An asparagine near the start of a helix marks the middle of this site on ZraR, a transcriptional regulatory protein from Planctomycetota. Acidic loops lie on one side of it and a hydrophobic helix face on the other. All structures and binding effects here are computed, not measured.

Target: MKEKILVIDDIENIAFIVKTILSREGYDVTTAYGYYDAREKMAGTDFDLVFTDLDFGEDKTGIDVLKEVKKTDPTCPVIINTGNTDYMIASDAKLFGAYDYMSKPVEQKRLVHTVRMALSHRAMSGDNANTDVYRERYKTGALIT

Starting antibody Fv: VH: QVQLVQSGAEVKKPGSSVKVSCKASGGTLGYHLVSWVRQAPGQGLEWMGWIVRSLDIPNYAQKFQGRVIITADESSNTAYMELNSLKSEDTAVYYCAKDLSENPNGLLAFSFLGLDIWGQGTMVTVSS VL: DIVLTQTPLSLPVSLGDQASISCRSSQSLLGSRGNNYLHWYLQKPGQSPKLLIYKASNRASGVPDRFSGSGSGTDFTLKISRVEAEDLGVYFCSQMYKGPPGTFGAGTKLELK

This is the structural model for those sequences.
């Protein structure tokens, strides 16, 4: 019954903090520490939401995670979270269909609210119809609201 | 600049508990991470755990899981470390320390860039 | 768990010598944005540890420029270009990147011959 969330950050203590916040809200949270680790986890579990950092110290990034998720399940919201305030990276996330782009530092209330809203929007789309409005929002990344 | 002042030295019997305080002054810890590190006489540094004070999120080294409780009181700007079921090998100096922040106002203080401010240490002696 | 191995464990010097201390990590500390999440501390006798170098090569505030850090991935070095009396003590490497809560090396004692 609990929604399943994947949290991805190469800094393991940060992944732990985000997991703790979301677990306190009642979600079933799995952590991963890079693109390849996340891919292994996604092969074993269908996640309802992915919350990912942008940079992992690897040749792949959070944008590659976003692309992989949207290829497999276009309705699965992906939230990008980064300490990098680079405007061009935010634009790329939007182009590839990110649900939201959150600057670090992570504020607990904004994190919880955004996750709740993303899961609510997915539930409305997934039950009865694949509405054009909901699909177009995910395609554009919904970064401006 | 933030300063960390710890409670005074303690002498304890085996099987008892100790609670060391770490009060910040000259600023607030806010979202800053407070770590607890100990050093037995003549030995190296050993990481016990940390807390994100404003979120009340502790983390403990596996060695101390079940014996250590790290807490914070936001209103008094103080963090605490409690160690239970004390043994003679728990005789050590206990330090609190604050993580270096490249952004003093935000959660980027969790970037784990090293411990830039340390308390003076609290000697805890466990003997019969 | 990450293991940090320091060498040497004891480094006798004369004042004015160059000193070099090694820290090897069992896993790569090269992460986000090309940062190496390895830090160096000095503990003088009877004192709390003091941060010297963070992210492998950045001197902390107030640290003299005779201290330098280098290395990437698993191999890191702290150098002192000219040892002064105030530099004597125990040097620790440390990380908080992998595994909670973090790890310290065993220490390297810099002492007079």
């Amino acid at each position: 019954m609990k929604e399943k969330i994947l949290v991805i950050d190469d800094i393991e203590n940060i992944a732990f903090i985000v997991k703790t916040i979301l677990s306190r809200e009642g979600y079933d949270v799995t952590t991963a520490y890079g693109y390849y680790d996340a891919r292994e986890k996604m092969a074993g579990t269908d996640f309802d939401l992915v919350f990912t950092d942008l940079d992992f110290g690897e040749d792949k990034t959070g944008i590659d995670v976003l692309k992989e998720v949207k290829k497999t399940d276009p309705t699965c919201p992906v939230i990008i979270n980064t300490g990098n305030t680079d405007y061009m990276i935010a634009s790329d996330a939007k182009l590839f269909g990110a649900y939201d782009y959150m600057s670090k530092p992570v504020e607990q209330k904004r994190l919880v609210h955004t996750v709740r809203m993303a899961l609510s929007h997915r539930a409305m789309s997934g039950d009865n119809a694949n509405t054009d409005v909901y699909r177009e929002r995910y395609k554009t990344g919904a970064l401006i609201t | 600049q933030v300063q960390l002042v710890q409670s005074g030295a303690e002498v304890k019997k085996p099987g008892s508990s100790v609670k060391v305080s770490c009060k910040a002054s000259g600023g607030t810890l806010g979202y800053h991470l407070v770590s607890w590190v100990r050093q037995a006489p003549g030995q190296g540094l050993e990481w016990m755990g940390w807390i994100v004070r404003s979120l009340d999120i502790p983390n403990y080294a596996q060695k101390f899981q079940g014996r250590v409780i790290i807490t914070a009181d936001e209103s008094s700007n103080t963090a605490y470390m409690e160690l239970n079921s004390l043994k003679s090998e728990d005789t050590a100096v206990y330090y609190c320390a604050k993580d270096l922040s490249e952004n003093p106002n935000g959660l980027l203080a969790f970037s784990f860039l090293g411990l830039d401010i340390w308390g003076q240490g609290t000697m805890v002696t466990v003997s019969s | 768990d990450i293991v940090l191995t320091q060498t040497p464990l004891s480094l006798p010097v004369s004042l004015g010598d160059q000193a070099s201390i090694s820290c090897r990590s069992s896993q790569s500390l090269l992460g986000s944005r090309g940062n190496n999440y390895l830090h160096w501390y000095l503990q003088k006798p009877g004192q709390s540890p003091k941060l010297l170098i963070y992210k492998a090569s950045n001197r902390a505030s107030g640290v003299p420029d005779r201290f330098s850090g280098s290395g990437s991935g698993t191999d890191f070095t702290l150098k002192i270009s000219r040892v002064e009396a105030e530099d004597l003590g125990v040097y620790f490497c440390s990380q908080m990147y992998k595994g909670p809560p973090g790890t310290f090396g065993a220490g390297t004692k810099l002492e007079l011959k």

Numbering runs sequentially along each chain. Antibody residues are labeled VH or VL, and unlabeled residues are the target's.

## Variant 1

VH N59V and VL S32L/G99R come first. VH N59 rests against F16, VL S32 touches D55 and hydrogen-bonds to D10 through its backbone, and the VL G99 backbone bonds to E12.

Given these mutations, the model expects greatly diminished binding. No reliable pose emerges. Bulk replacing two small residues may crowd the acidic loops.

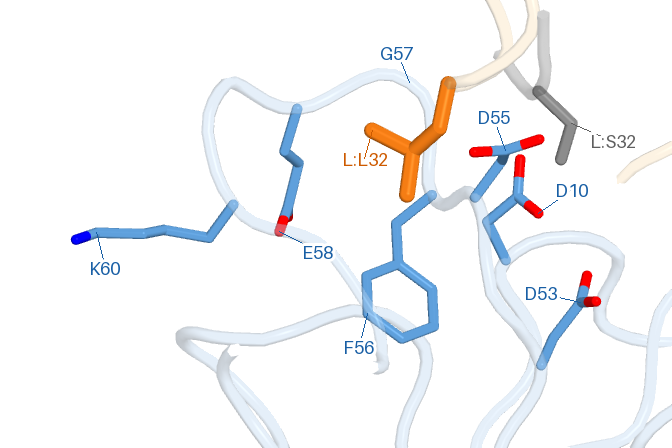
VL S32L overlaid near D10 and D55, with the old side chain gray, the new one orange and target residues blue. Only one of the repeated predictions is pictured each time, with dashes for its possible hydrogen bonds; the text counts only contacts that most of the models share.

## Variant 2

VH W50N with VL S32R changes the tryptophan covering N13, F16 and I17, along with the serine beside D10 and D55.

Swapped into the working design, the pair severely impairs predicted binding. The pose is uncertain, but asparagine is unlikely to replace a broad aromatic surface against the helix.

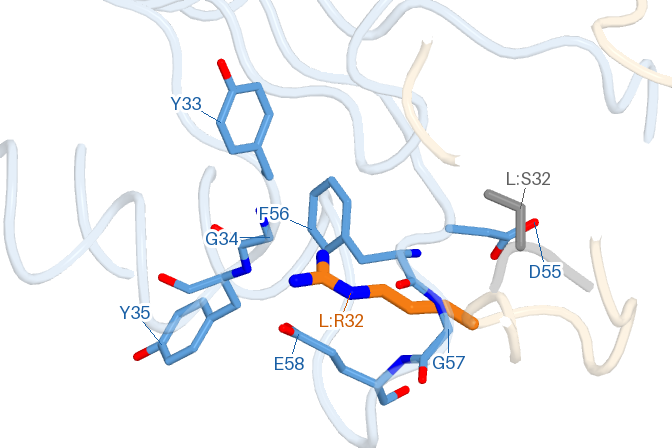
VL S32R overlaid near D55, F56 and E58.

## Variant 3

VL S32R/P100S again replaces the serine at D10 and D55, this time with a proline that only grazes N13.

The modelled complex seems much more loosely bound and has no dependable pose. Arginine looks complementary to these aspartates but may be too long, although removing proline could also unsettle CDR-L3.

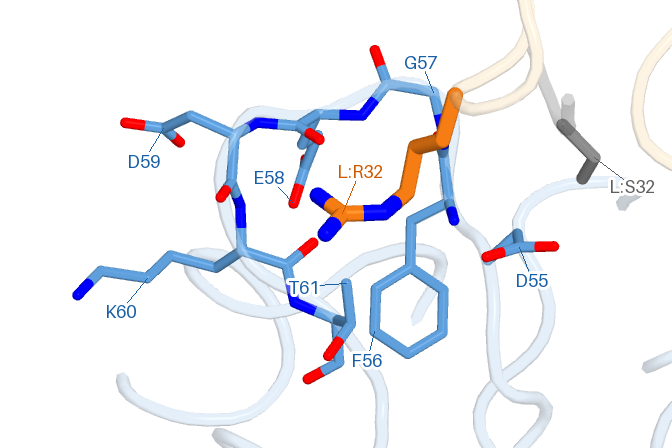
VL S32R overlaid near D55, E58 and D59.

## Variant 4

VH A109S and VL G34S/N58S alter three residues without steady target contacts.

Given these serines, the model expects improved binding, and this becomes the working design. VH S109 now touches P105, while the other two still make no steady contact. That small addition doesn't clearly explain the gain.

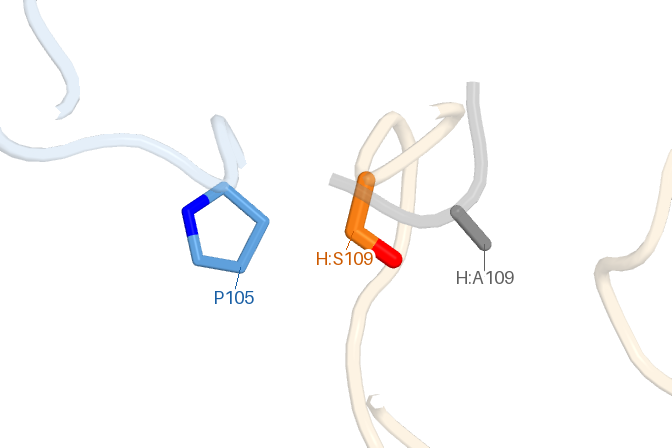
VH A109S beside P105.

## Variant 5

Next is VH G106P/L108N with VL S32F. VH G106 brushes P105, VH L108 lies against V106, and VL S32 still meets D10 and D55.

In the working design, these changes sharply impair predicted binding, leaving no trustworthy pose. A stiffened CDR-H3, a lost hydrophobic contact or a ring among aspartates could each contribute.

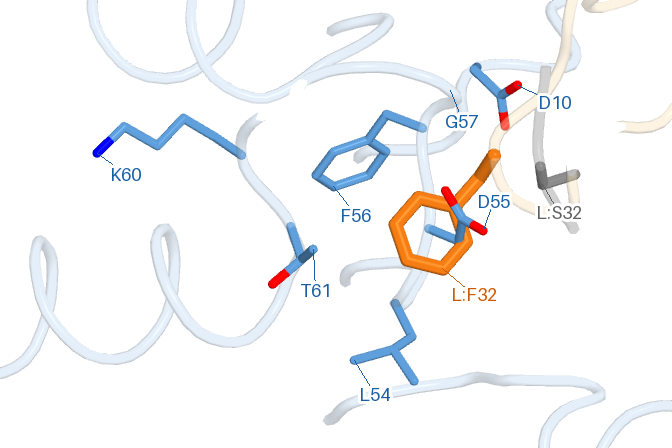
VL S32F overlaid near D10, D55 and F56.

## Variant 6

This variant combines VH L55I with VL S32Y/R33Y. VH L55 contacts R24 and Q108, VL S32 meets D10 and D55, and the VL R33 backbone bonds to D55.

With these, the modelled complex seems more loosely bound. VH I55 adds I21, and VL Y33 hydrogen-bonds to T82, G83 and N84. VL Y32 touches I11 and D55 but loses the D10 bond, which may outweigh the additions.

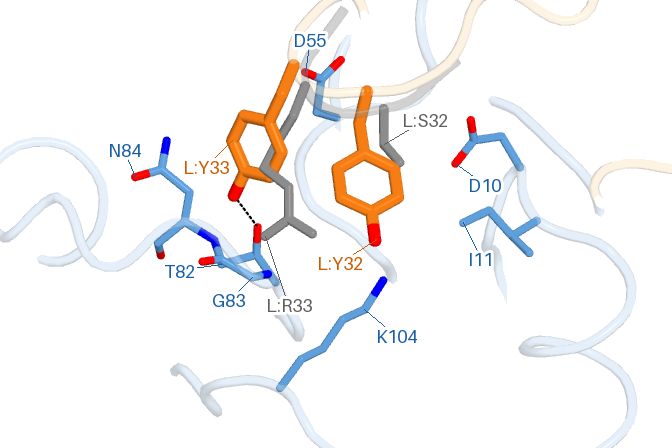
VL S32Y/R33Y near D10, I11, D55, T82 and N84.

## Variant 7

VH D56L accompanies VL S32V/S34R. The backbones of VH D56 and VL S32 bond to R24 and D10 respectively, while VL S34 has no steady partner.

The model expects greatly diminished binding. VH L56 keeps its backbone bond, and VL R34 finds no partner. VL V32 merely touches D10, losing that bond and the D55 contact. Removing a negative charge near R24 may also hurt.

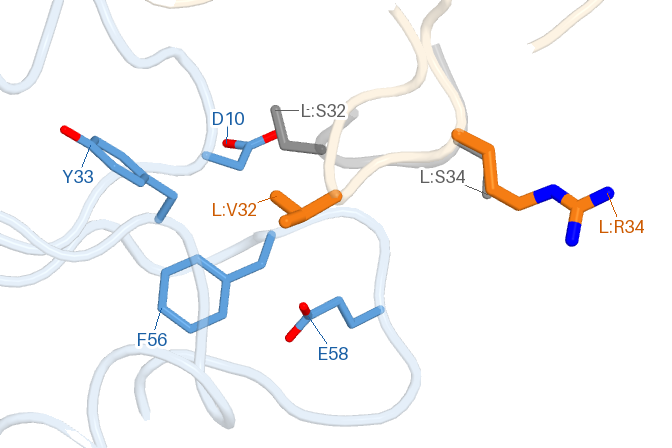
VL S32V/S34R with D10, Y33, F56 and E58.

## Variant 8

VH F110Y and VL R33G change a ring against I17 and a residue whose backbone bonds to D55.

Swapped in, they boost predicted binding and are carried forward. VL G33 keeps the D55 bond, and VL S32 gains another hydrogen bond to D10. VH Y110 only skims G83, while VH F112 shifts from I11 to I17. Glycine may let CDR-L1 settle better, though neither mutation is tested alone.

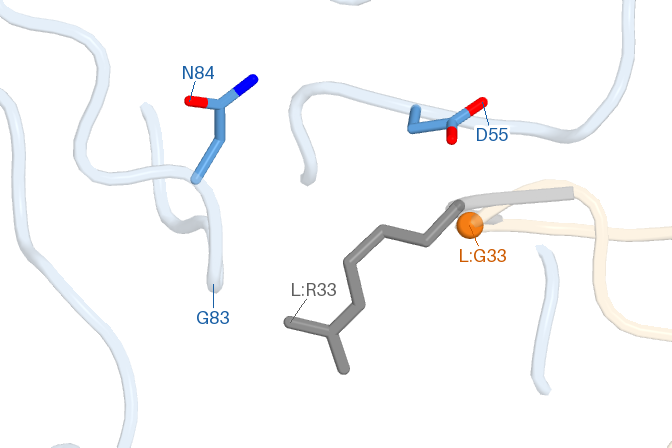
VL R33G near D55, G83 and N84.

## Variant 9

VH Y31W/Y110R/F112E joins VL Y37S. VH Y31 has no steady contact, VH Y110 skims G83, VH F112 covers N13, I14 and I17, and VL Y37 touches I11.

The modelled complex seems far more loosely bound, with no convincing pose. Charged and small polar side chains probably make poor replacements for rings over these isoleucines.

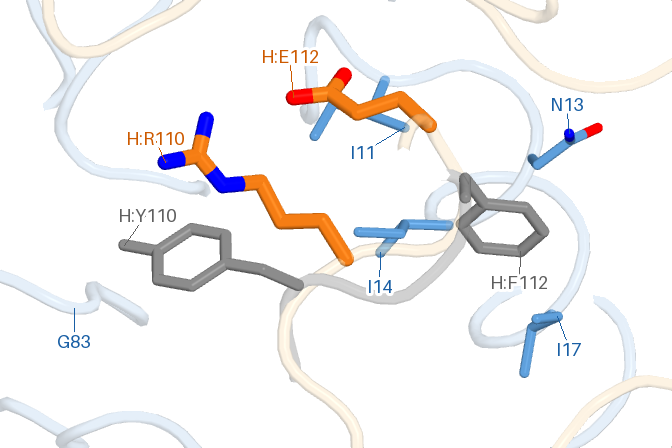
VH Y110R/F112E overlaid near N13, I14 and I17.

## Variant 10

Here VH V52I/R53Q/P58A comes with VL K98R. VH V52 touches I17, VH R53 has no steady contact, VH P58 grazes F16, and VL K98 forms a salt bridge with E12.

Given this set, the model expects improved binding, making it the working design. VL R98 trades the salt bridge for a hydrogen bond to the D10 backbone, and VH W50 gains one to N13. The mutated VH positions keep their contacts, so a subtly better fit may be responsible.

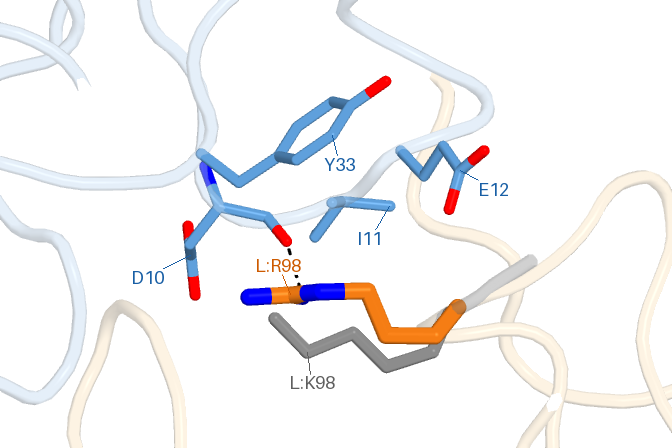
VL K98R near D10, I11 and E12.

## Variant 11

The mutations are VH Y110F/F112I and VL Y97L/R98H. Both VH rings currently touch I17, VL Y97 bonds to D10 and E12 while covering I11, and VL R98 bonds to the D10 backbone.

Swapped in, they leave predicted binding about the same and aren't kept. VH I112 makes little contact, but VH F110 covers I14 and I17, perhaps compensating. VL L97 retains its packing and E12 backbone bond. Several D10 bonds disappear, while VL H98 bonds to E12.

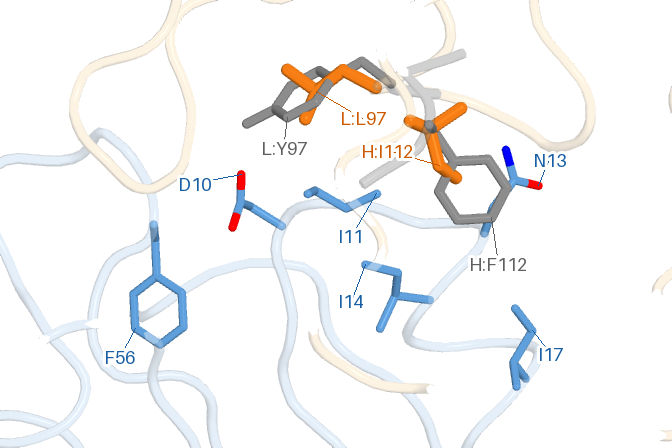
VL Y97L and VH F112I near D10, I11, I14 and I17.

## Variant 12

VH I57E and VL Y97N replace an isoleucine spanning F16, I17, T20 and I21 and the tyrosine over D10 and I11.

With both, the modelled complex seems much more loosely bound. VH E57 retains only T20, and VL N97 loses D10. Neighboring bonds to N13, D10 and D55 also go, despite a new one to D53. Charge on the hydrophobic helix face is a likely liability.

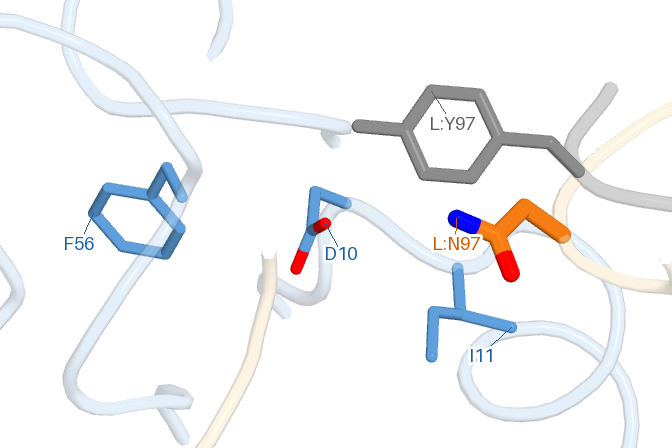
VL Y97N near D10, I11 and F56.

## Variant 13

VH L55Q is combined with VL L30Y/S32N/R98N. VH L55 contacts R24 and Q108, VL L30 brushes G57, and VL S32 and VL R98 both bond to D10.

The model expects diminished binding. VL N32 bonds to D10, D53 and D55, VL Y30 rests on G57, and VL N98 switches to E12. VH Q55 loses Q108. The extra polar contacts may not repay the cost of displacing water.

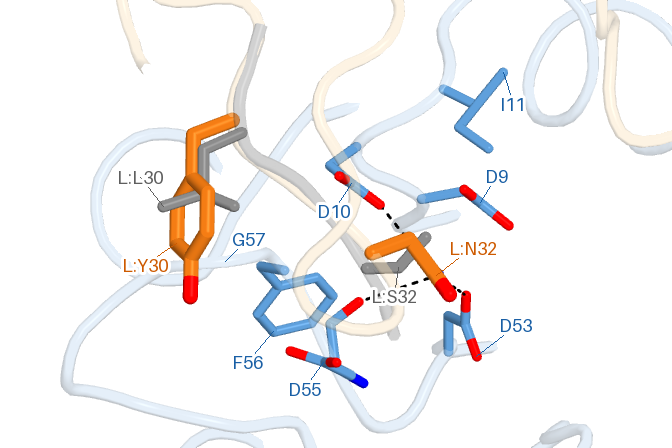
VL L30Y/S32N near D10, D53, D55 and G57.

## Variant 14

VH S109L with VL P101H changes a serine now barely reaching P105 and a proline whose backbone bonds to N13.

These leave predicted binding essentially unaltered, so the working design stays. VH L109 lies against P105, but N13 loses bonds to VH W50, VL M96 and VL 101 while gaining one to VL G99. The effects may cancel.

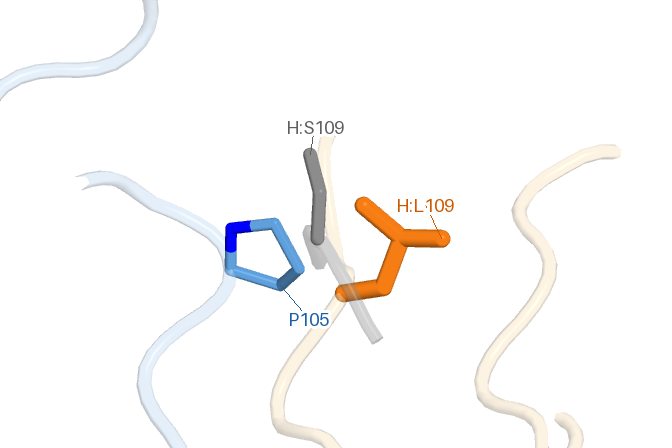
VH S109L beside P105.

## What the predictions favor

Variant 10 is the best design, with a confident modelled interface and far better predicted binding than the start. It carries VH V52I/R53Q/P58A/A109S/F110Y and VL R33G/G34S/K98R/N58S.

Its sequence: VH: QVQLVQSGAEVKKPGSSVKVSCKASGGTLGYHLVSWVRQAPGQGLEWMGWIIQSLDIANYAQKFQGRVIITADESSNTAYMELNSLKSEDTAVYYCAKDLSENPNGLLSYSFLGLDIWGQGTMVTVSS VL: DIVLTQTPLSLPVSLGDQASISCRSSQSLLGSGSNNYLHWYLQKPGQSPKLLIYKASSRASGVPDRFSGSGSGTDFTLKISRVEAEDLGVYFCSQMYRGPPGTFGAGTKLELK

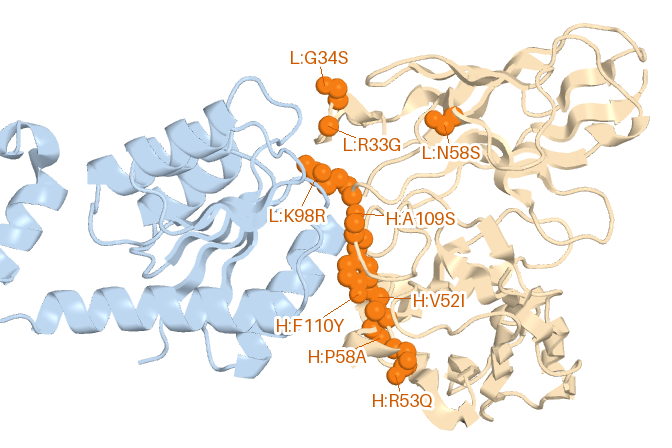
The whole complex, with the target pale blue, the binder pale orange and side chains that differ from the start as orange spheres.

On the helix, the predictions favor hydrophobic cover for I14, F16, I17 and I21: aromatic VH W50, aliphatic residues at VH 52 and VH 57, and a ring at VH 110 or VH 112. N13 takes hydrogen bonds from VH W50 and the CDR-L3 backbone, while the CDR-H2 backbone holds R24.

At the acidic loops, they favor close backbone contact with D10, E12 and D55. The best design uses small VL S32 and VL G33 here, with VL Y37 and VL Y97 covering I11. Leucine at VL 97 appears tolerable alongside other changes.

Avoid charged or small polar replacements over the hydrophobic face, and be wary of enlarging VL S32. Every variant that does so has weaker predicted binding, though always in company with other mutations.